Designing a nanobody against a bacterial sulfur carrier protein

The target is the sulfur carrier subunit of bacterial molybdopterin synthase.

Target sequence: MKIELLLFASLKEKVGKSQVVVETNEHCTVQSLLDALFIQHPATNPFAKSIVVSVNREFADRGQVIQANDEVAIFPPVSGG

Starting nanobody, numbered sequentially along the chain: QVQLVESGGGLVRPGGSLRLSCAASGSIYIPDIMGWYRQAPGKQRELVARIFDDGIPKYADSVKGRFTISRDNAKNAVYLQMNSLKPEDTAVYYCNALLFLGILLDYWGQGTQVTVSS

All structures and binding effects here are computational predictions, not experimental measurements.

Problem. Does leucine in place of Phe52, in the binder's CDR2, help or harm predicted binding?

Solution. It helps, and this candidate becomes the incumbent. Phenylalanine rests against the target's Leu6 and Ser18. Leucine keeps both and also reaches Phe8 and Gln19, so a smaller, branched side chain may fit this surface better.

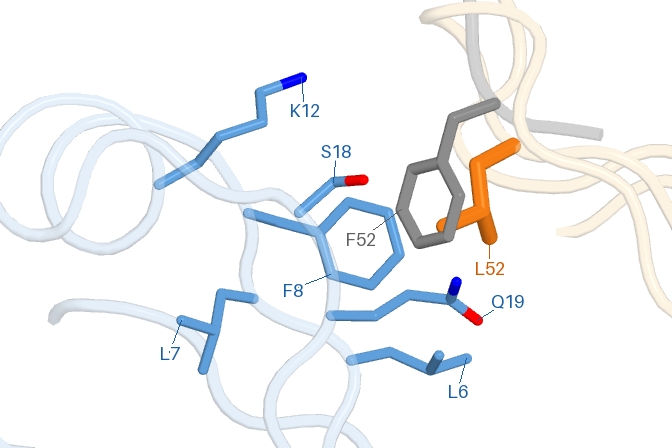
Leucine in place of Phe52 near target Leu6, Phe8, Ser18 and Gln19, with the old side chain gray, the new one orange and target residues blue. The close-ups each come from a single predicted structure, whose polar contacts are dashed; the discussion ignores those that don't recur across predictions.

Problem. Is threonine in place of Pro57, in CDR2, predicted to be harmful or helpful?

Solution. Helpful, and the mutation is carried forward. Neither residue steadily touches the target, but the binder's Asp53 and Asp54 gain hydrogen bonds to target Ser18, and its Asp32 gains a salt bridge to Lys12. Removing proline's backbone constraint may let CDR2 settle differently.

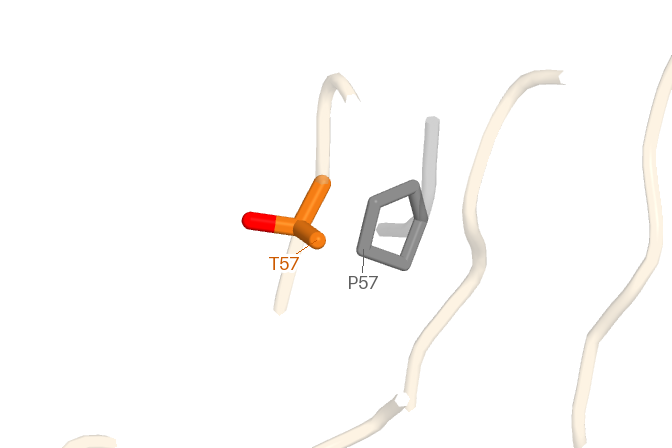
Threonine in place of Pro57, with no target residue close enough to draw.

Problem. What's the verdict on glutamine in place of Arg50, in CDR2?

Solution. Unfavourable, with weaker predicted binding. Arginine forms a salt bridge with the target's Glu4 and a hydrogen bond with Gln19. Shorter, neutral glutamine loses both and only grazes target Arg57 and Glu71. The missing charge is a likely cause.

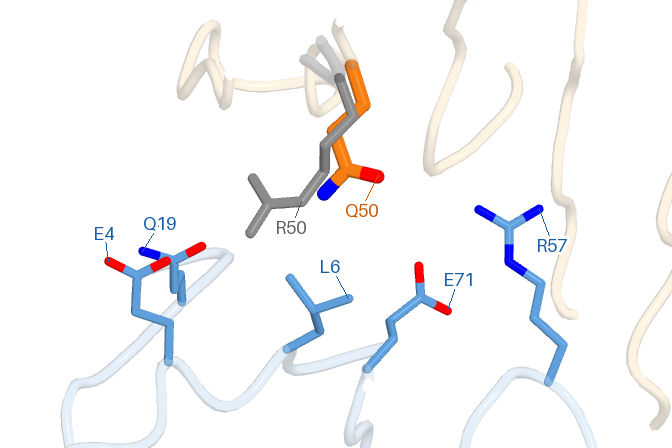
Glutamine in place of Arg50, with target Glu4, Leu6, Gln19, Arg57 and Glu71.

Problem. What is the expected outcome of glutamate in place of Ile28, in CDR1?

Solution. Probably unchanged binding, so the incumbent stays. Neither side chain has a lasting contact with the target, which may be why such different chemistry matters so little.

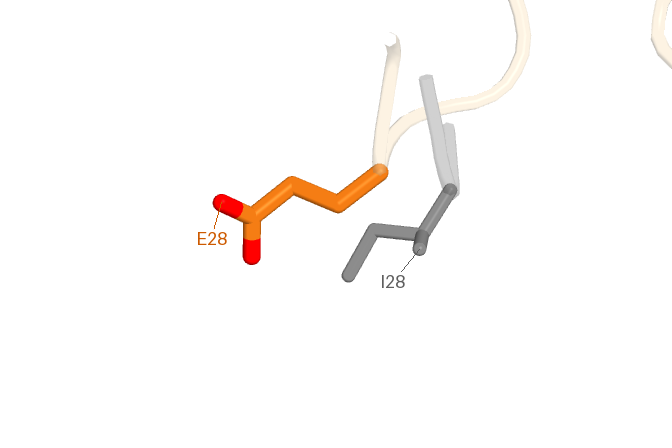
Glutamate in place of Ile28, with no target residue within drawing range.

Problem. Does asparagine in place of Asp106, in CDR3, help or harm predicted binding?

Solution. Neither, really, and aspartate stays. Its salt bridge to the target's Arg57 gives way to packing on that residue and hydrogen bonds with its backbone and with target Glu58. These may offset the lost charge, although other contacts shift too.

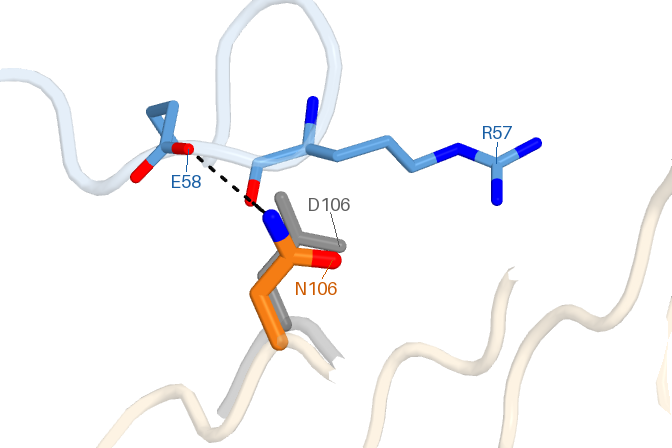
Asparagine in place of Asp106 near target Arg57 and Glu58, with the old binder laid onto the new pose.

Problem. Is leucine in place of Phe100, in CDR3, harmful or helpful to the modelled complex?

Solution. Harmful. The ring lies against a hydrophobic patch formed by the target's Phe8, Ala9, Phe75 and Val78. Leucine retains only Phe8, and appears too small to cover the patch.

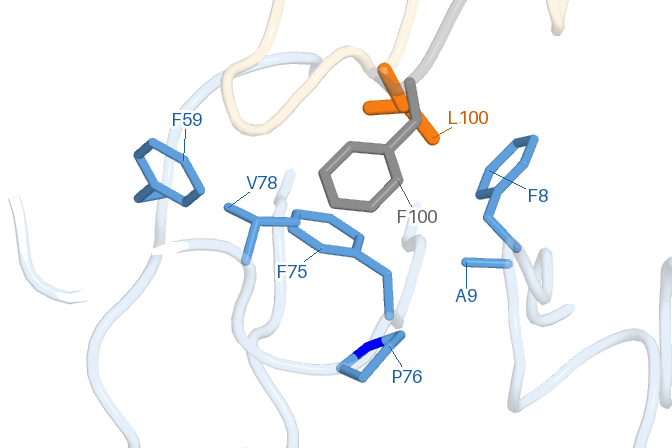
Leucine in place of Phe100, with target Phe8, Ala9, Phe75 and Val78.

Problem. What's the verdict on tyrosine in place of Asp32, in CDR1?

Solution. Unfavourable: predicted binding weakens. Aspartate packs against the target's Phe8 and pairs with Lys12. Tyrosine keeps Phe8 and adds Phe75, but this aromatic packing apparently does not repay the lost salt bridge and hydrogen bonds lost elsewhere.

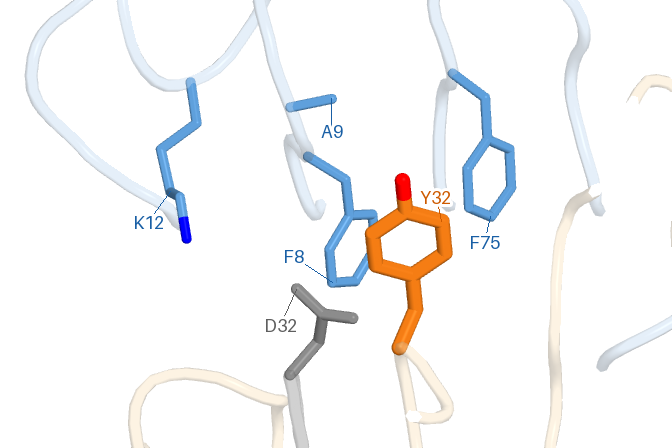
Tyrosine in place of Asp32, with target Phe8, Lys12 and Phe75.

Problem. What is the expected outcome of lysine in place of the binder's Arg50?

Solution. Probably unchanged binding, so arginine stays. Lysine gives up the target's Glu4 and Gln19 but forms a salt bridge with Glu71. Set beside glutamine, this suggests that positive charge matters more here than which glutamate it meets.

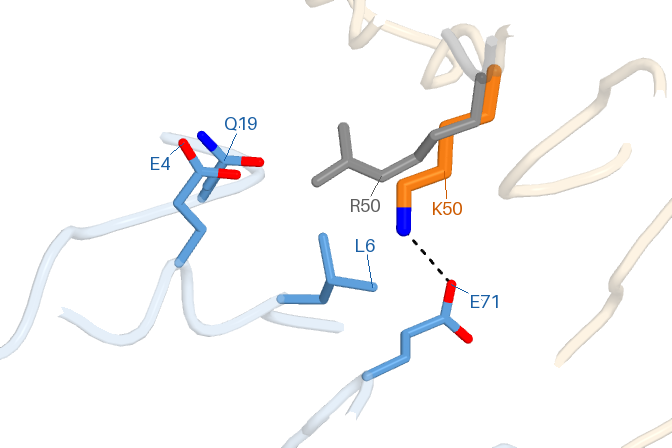
Lysine in place of Arg50, with target Glu4, Gln19 and Glu71.

Problem. Does glutamate in place of the binder's Asp32 help or harm predicted binding?

Solution. It harms. Despite keeping the charge, glutamate misses the target's Lys12 and lies against Phe8 and Phe75, as tyrosine does. The binder's Asp53 and Asp54 also lose hydrogen bonds to Ser18. Aspartate's short reach seems to matter.

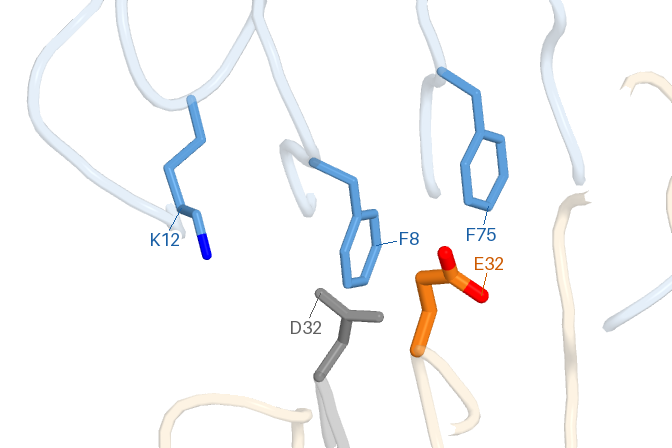
Glutamate in place of Asp32, with target Phe8, Lys12 and Phe75.

Problem. Is restoring phenylalanine in place of Leu52 harmful or helpful to the modelled complex?

Solution. Very harmful. Both residues touch the target's Leu6 and Ser18, but with the ring present, the binder's Asp53 and Asp54 lose hydrogen bonds to Ser18, and its Ile56 leaves Gln19. The extra bulk may hold CDR2 away from the surface.

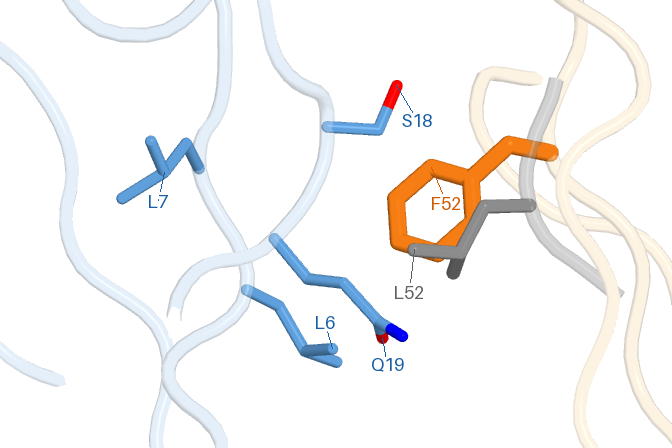
Phenylalanine in place of Leu52, with target Leu6, Ser18 and Gln19.

Problem. What's the verdict on tyrosine in place of Asn96, in CDR3?

Solution. Strongly unfavourable, with much weaker predicted binding. Like asparagine, tyrosine hydrogen-bonds to the target's Arg57, and it also presses against it. The binder's Asp106, however, loses its salt bridge to that arginine, which suggests crowding.

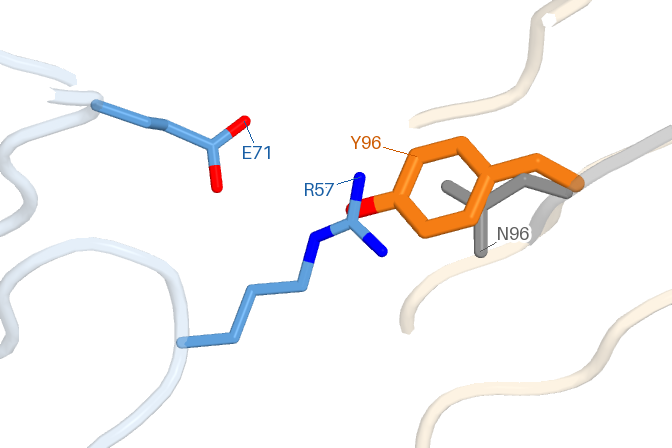
Tyrosine in place of Asn96, with target Arg57 and Glu71.

Problem. What is the expected outcome of tyrosine in place of Asp54, in CDR2?

Solution. Probably diminished binding. Aspartate hydrogen-bonds to both the backbone and side chain of the target's Ser18. Tyrosine instead lies across Lys12, Lys17 and Ser18, and the binder's Asp53 loses its bond to the serine too. Broader packing seems a poor substitute for these polar links.

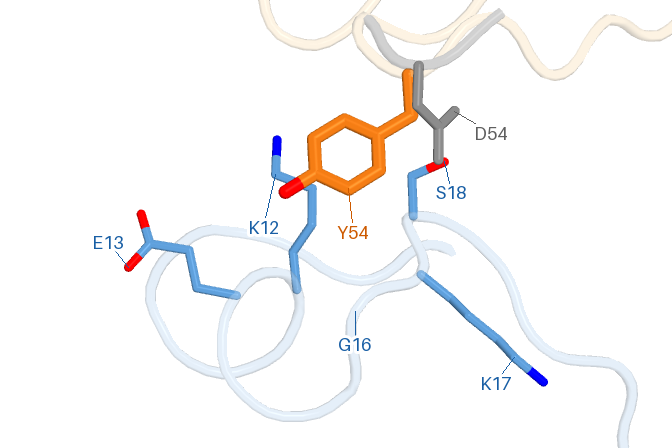
Tyrosine in place of Asp54, with target Lys12, Lys17 and Ser18.

Problem. Does valine in place of Ile103, in CDR3, help or harm predicted binding?

Solution. Neither, and the incumbent stands. Neither residue holds a steady contact with the target, so trimming one carbon probably costs the interface little.

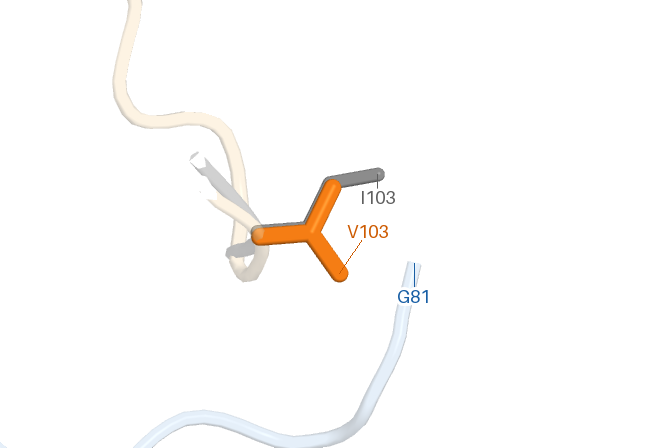
Valine in place of Ile103, with target Gly81.

Problem. Is threonine in place of the binder's Asn96 harmful or helpful to the modelled complex?

Solution. Harmful. Threonine merely brushes the target's Arg57, losing asparagine's hydrogen bond, and the binder's framework residue Tyr37 loses its own bond to that arginine. Being small and polar is apparently not enough without the right reach.

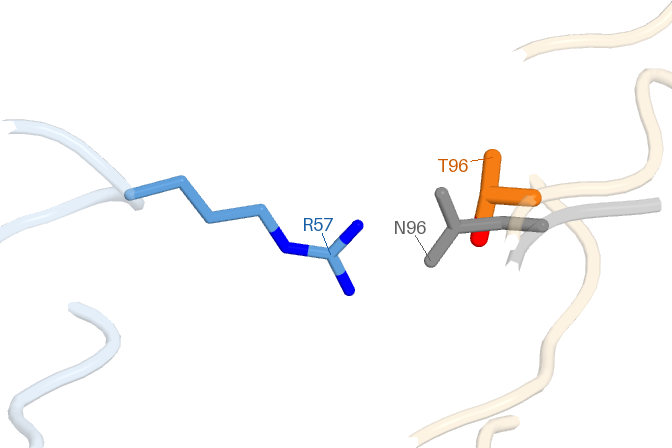
Threonine in place of Asn96, with target Arg57.

Problem. What's the verdict on valine in place of Leu98, in CDR3?

Solution. Neutral. Predicted binding is about the same, and leucine stays. Both pack against the target's Phe8 and Arg57, so either aliphatic side chain seems adequate.

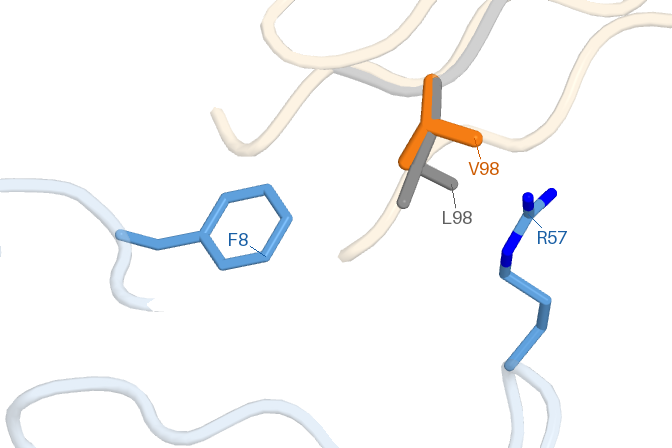
Valine in place of Leu98, with target Phe8 and Arg57.

Problem. What is the expected outcome of lysine in place of Leu104, in CDR3?

Solution. Probably diminished binding. Leucine nestles against the target's Arg57, Phe59 and Phe75. Lysine keeps only Phe59 of these and gains a salt bridge to Glu58, while several polar links elsewhere disappear. Hydrophobic packing seems worth more here than the new charge pair.

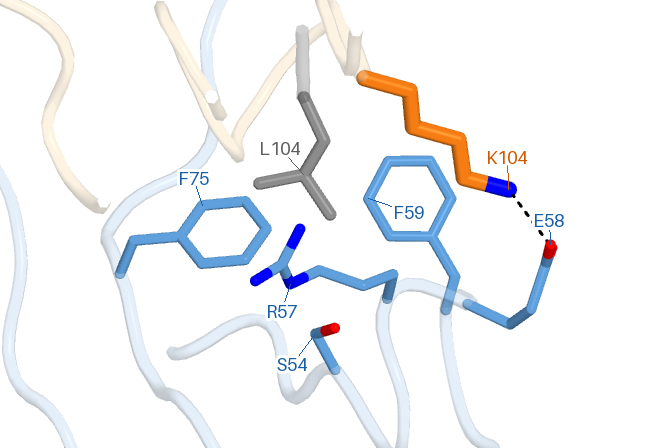
Lysine in place of Leu104, with target Arg57, Glu58, Phe59 and Phe75.

Problem. Does valine in place of Ile33, in CDR1, help or harm predicted binding?

Solution. It helps, giving a new incumbent. Isoleucine packs against the target's Phe8, whereas valine only skims Leu6 and Phe8. That alone does not explain a gain, but the binder's Gly102 now makes a backbone-to-backbone hydrogen bond with target Ser79. Less bulk may let CDR3 seat better.

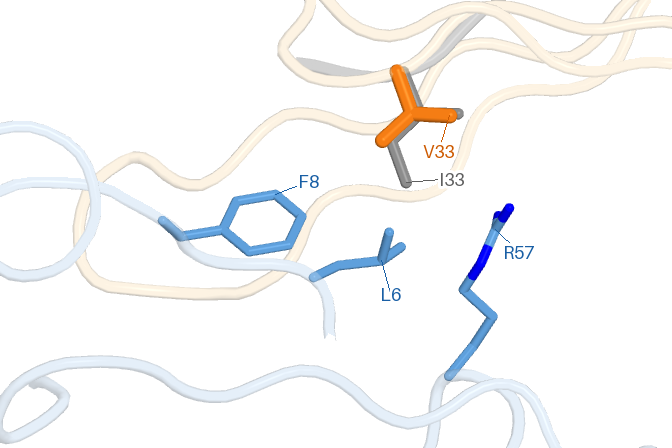
Valine in place of Ile33, with target Leu6, Phe8 and Arg57.

Problem. Is glutamine in place of the binder's Asn96 harmful or helpful to the modelled complex?

Solution. Very harmful. Glutamine preserves the hydrogen bond to the target's Arg57 and adds packing, but the bond between binder Gly102 and target Ser79 disappears. With tyrosine and threonine also faring worse, the site appears to need asparagine's particular length and shape.

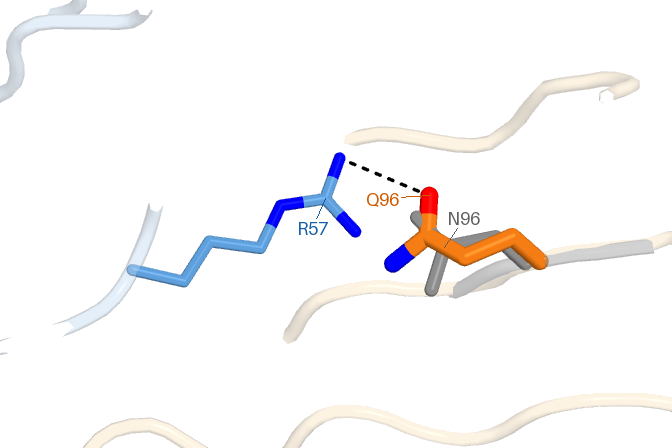
Glutamine in place of Asn96, with target Arg57.

Problem. What's the verdict on valine in place of Ile103, now that the binder carries Val33?

Solution. Neutral again, with predicted binding about the same, so isoleucine stays. Neither side chain steadily engages the target.

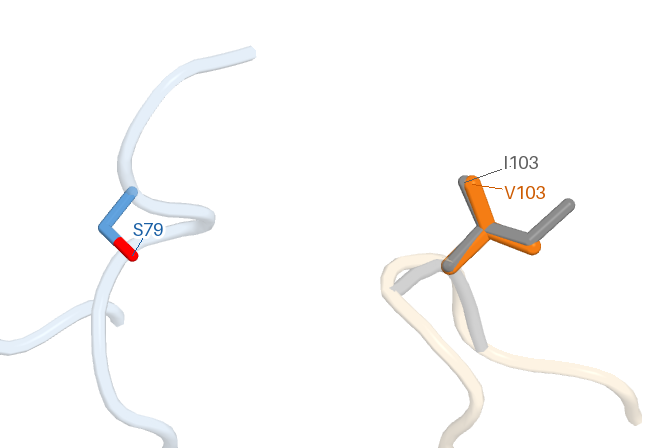
Valine in place of Ile103, with target Ser79.

The best design overall carries valine in place of Ile33, leucine in place of Phe52 and threonine in place of Pro57. It is predicted to bind far better than the starting nanobody, with moderate confidence in the modelled interface.

Final sequence: QVQLVESGGGLVRPGGSLRLSCAASGSIYIPDVMGWYRQAPGKQRELVARILDDGITKYADSVKGRFTISRDNAKNAVYLQMNSLKPEDTAVYYCNALLFLGILLDYWGQGTQVTVSS

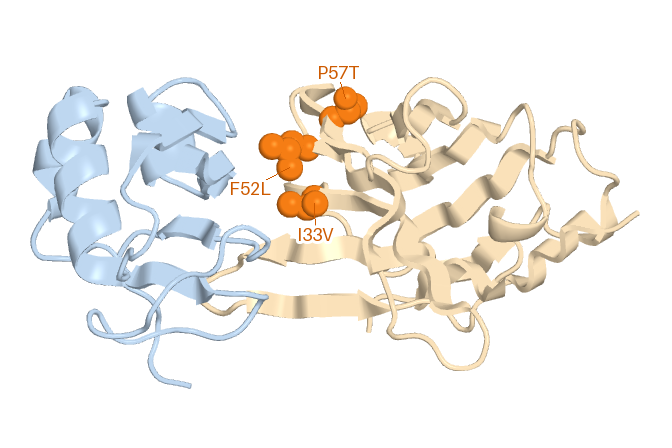
The whole final complex, with the target pale blue, the binder pale orange and side chains that differ from the start as orange spheres.

What, then, does this target want? The predictions favor hydrophobic cover from CDR3: an aromatic ring at binder position 100 over the target's Phe8, Ala9, Phe75, Pro76 and Val78, leucine at 104 against Phe59 and Phe75, and leucine or valine at 98. Around the target's Arg57, they favor asparagine at 96, supported by the binder's Tyr37 and by aspartate or asparagine at 106.

They also favor a positive charge at binder position 50, facing target Glu4 or Glu71, and short aspartates at 32 and 54, meeting Lys12 and Ser18. The binder's Asp53 and Lys58 add salt bridges to Lys12 and Glu4, though neither is varied here. Valine at 33, leucine at 52 and threonine at 57 seem to help the loops settle.

The predictions argue against larger side chains at binder positions 32, 52, 54 and 96, threonine at 96, shrinking Phe100, neutralizing position 50 and putting lysine at 104. A mutation that adds contacts of its own can still lose when its neighbours give up theirs.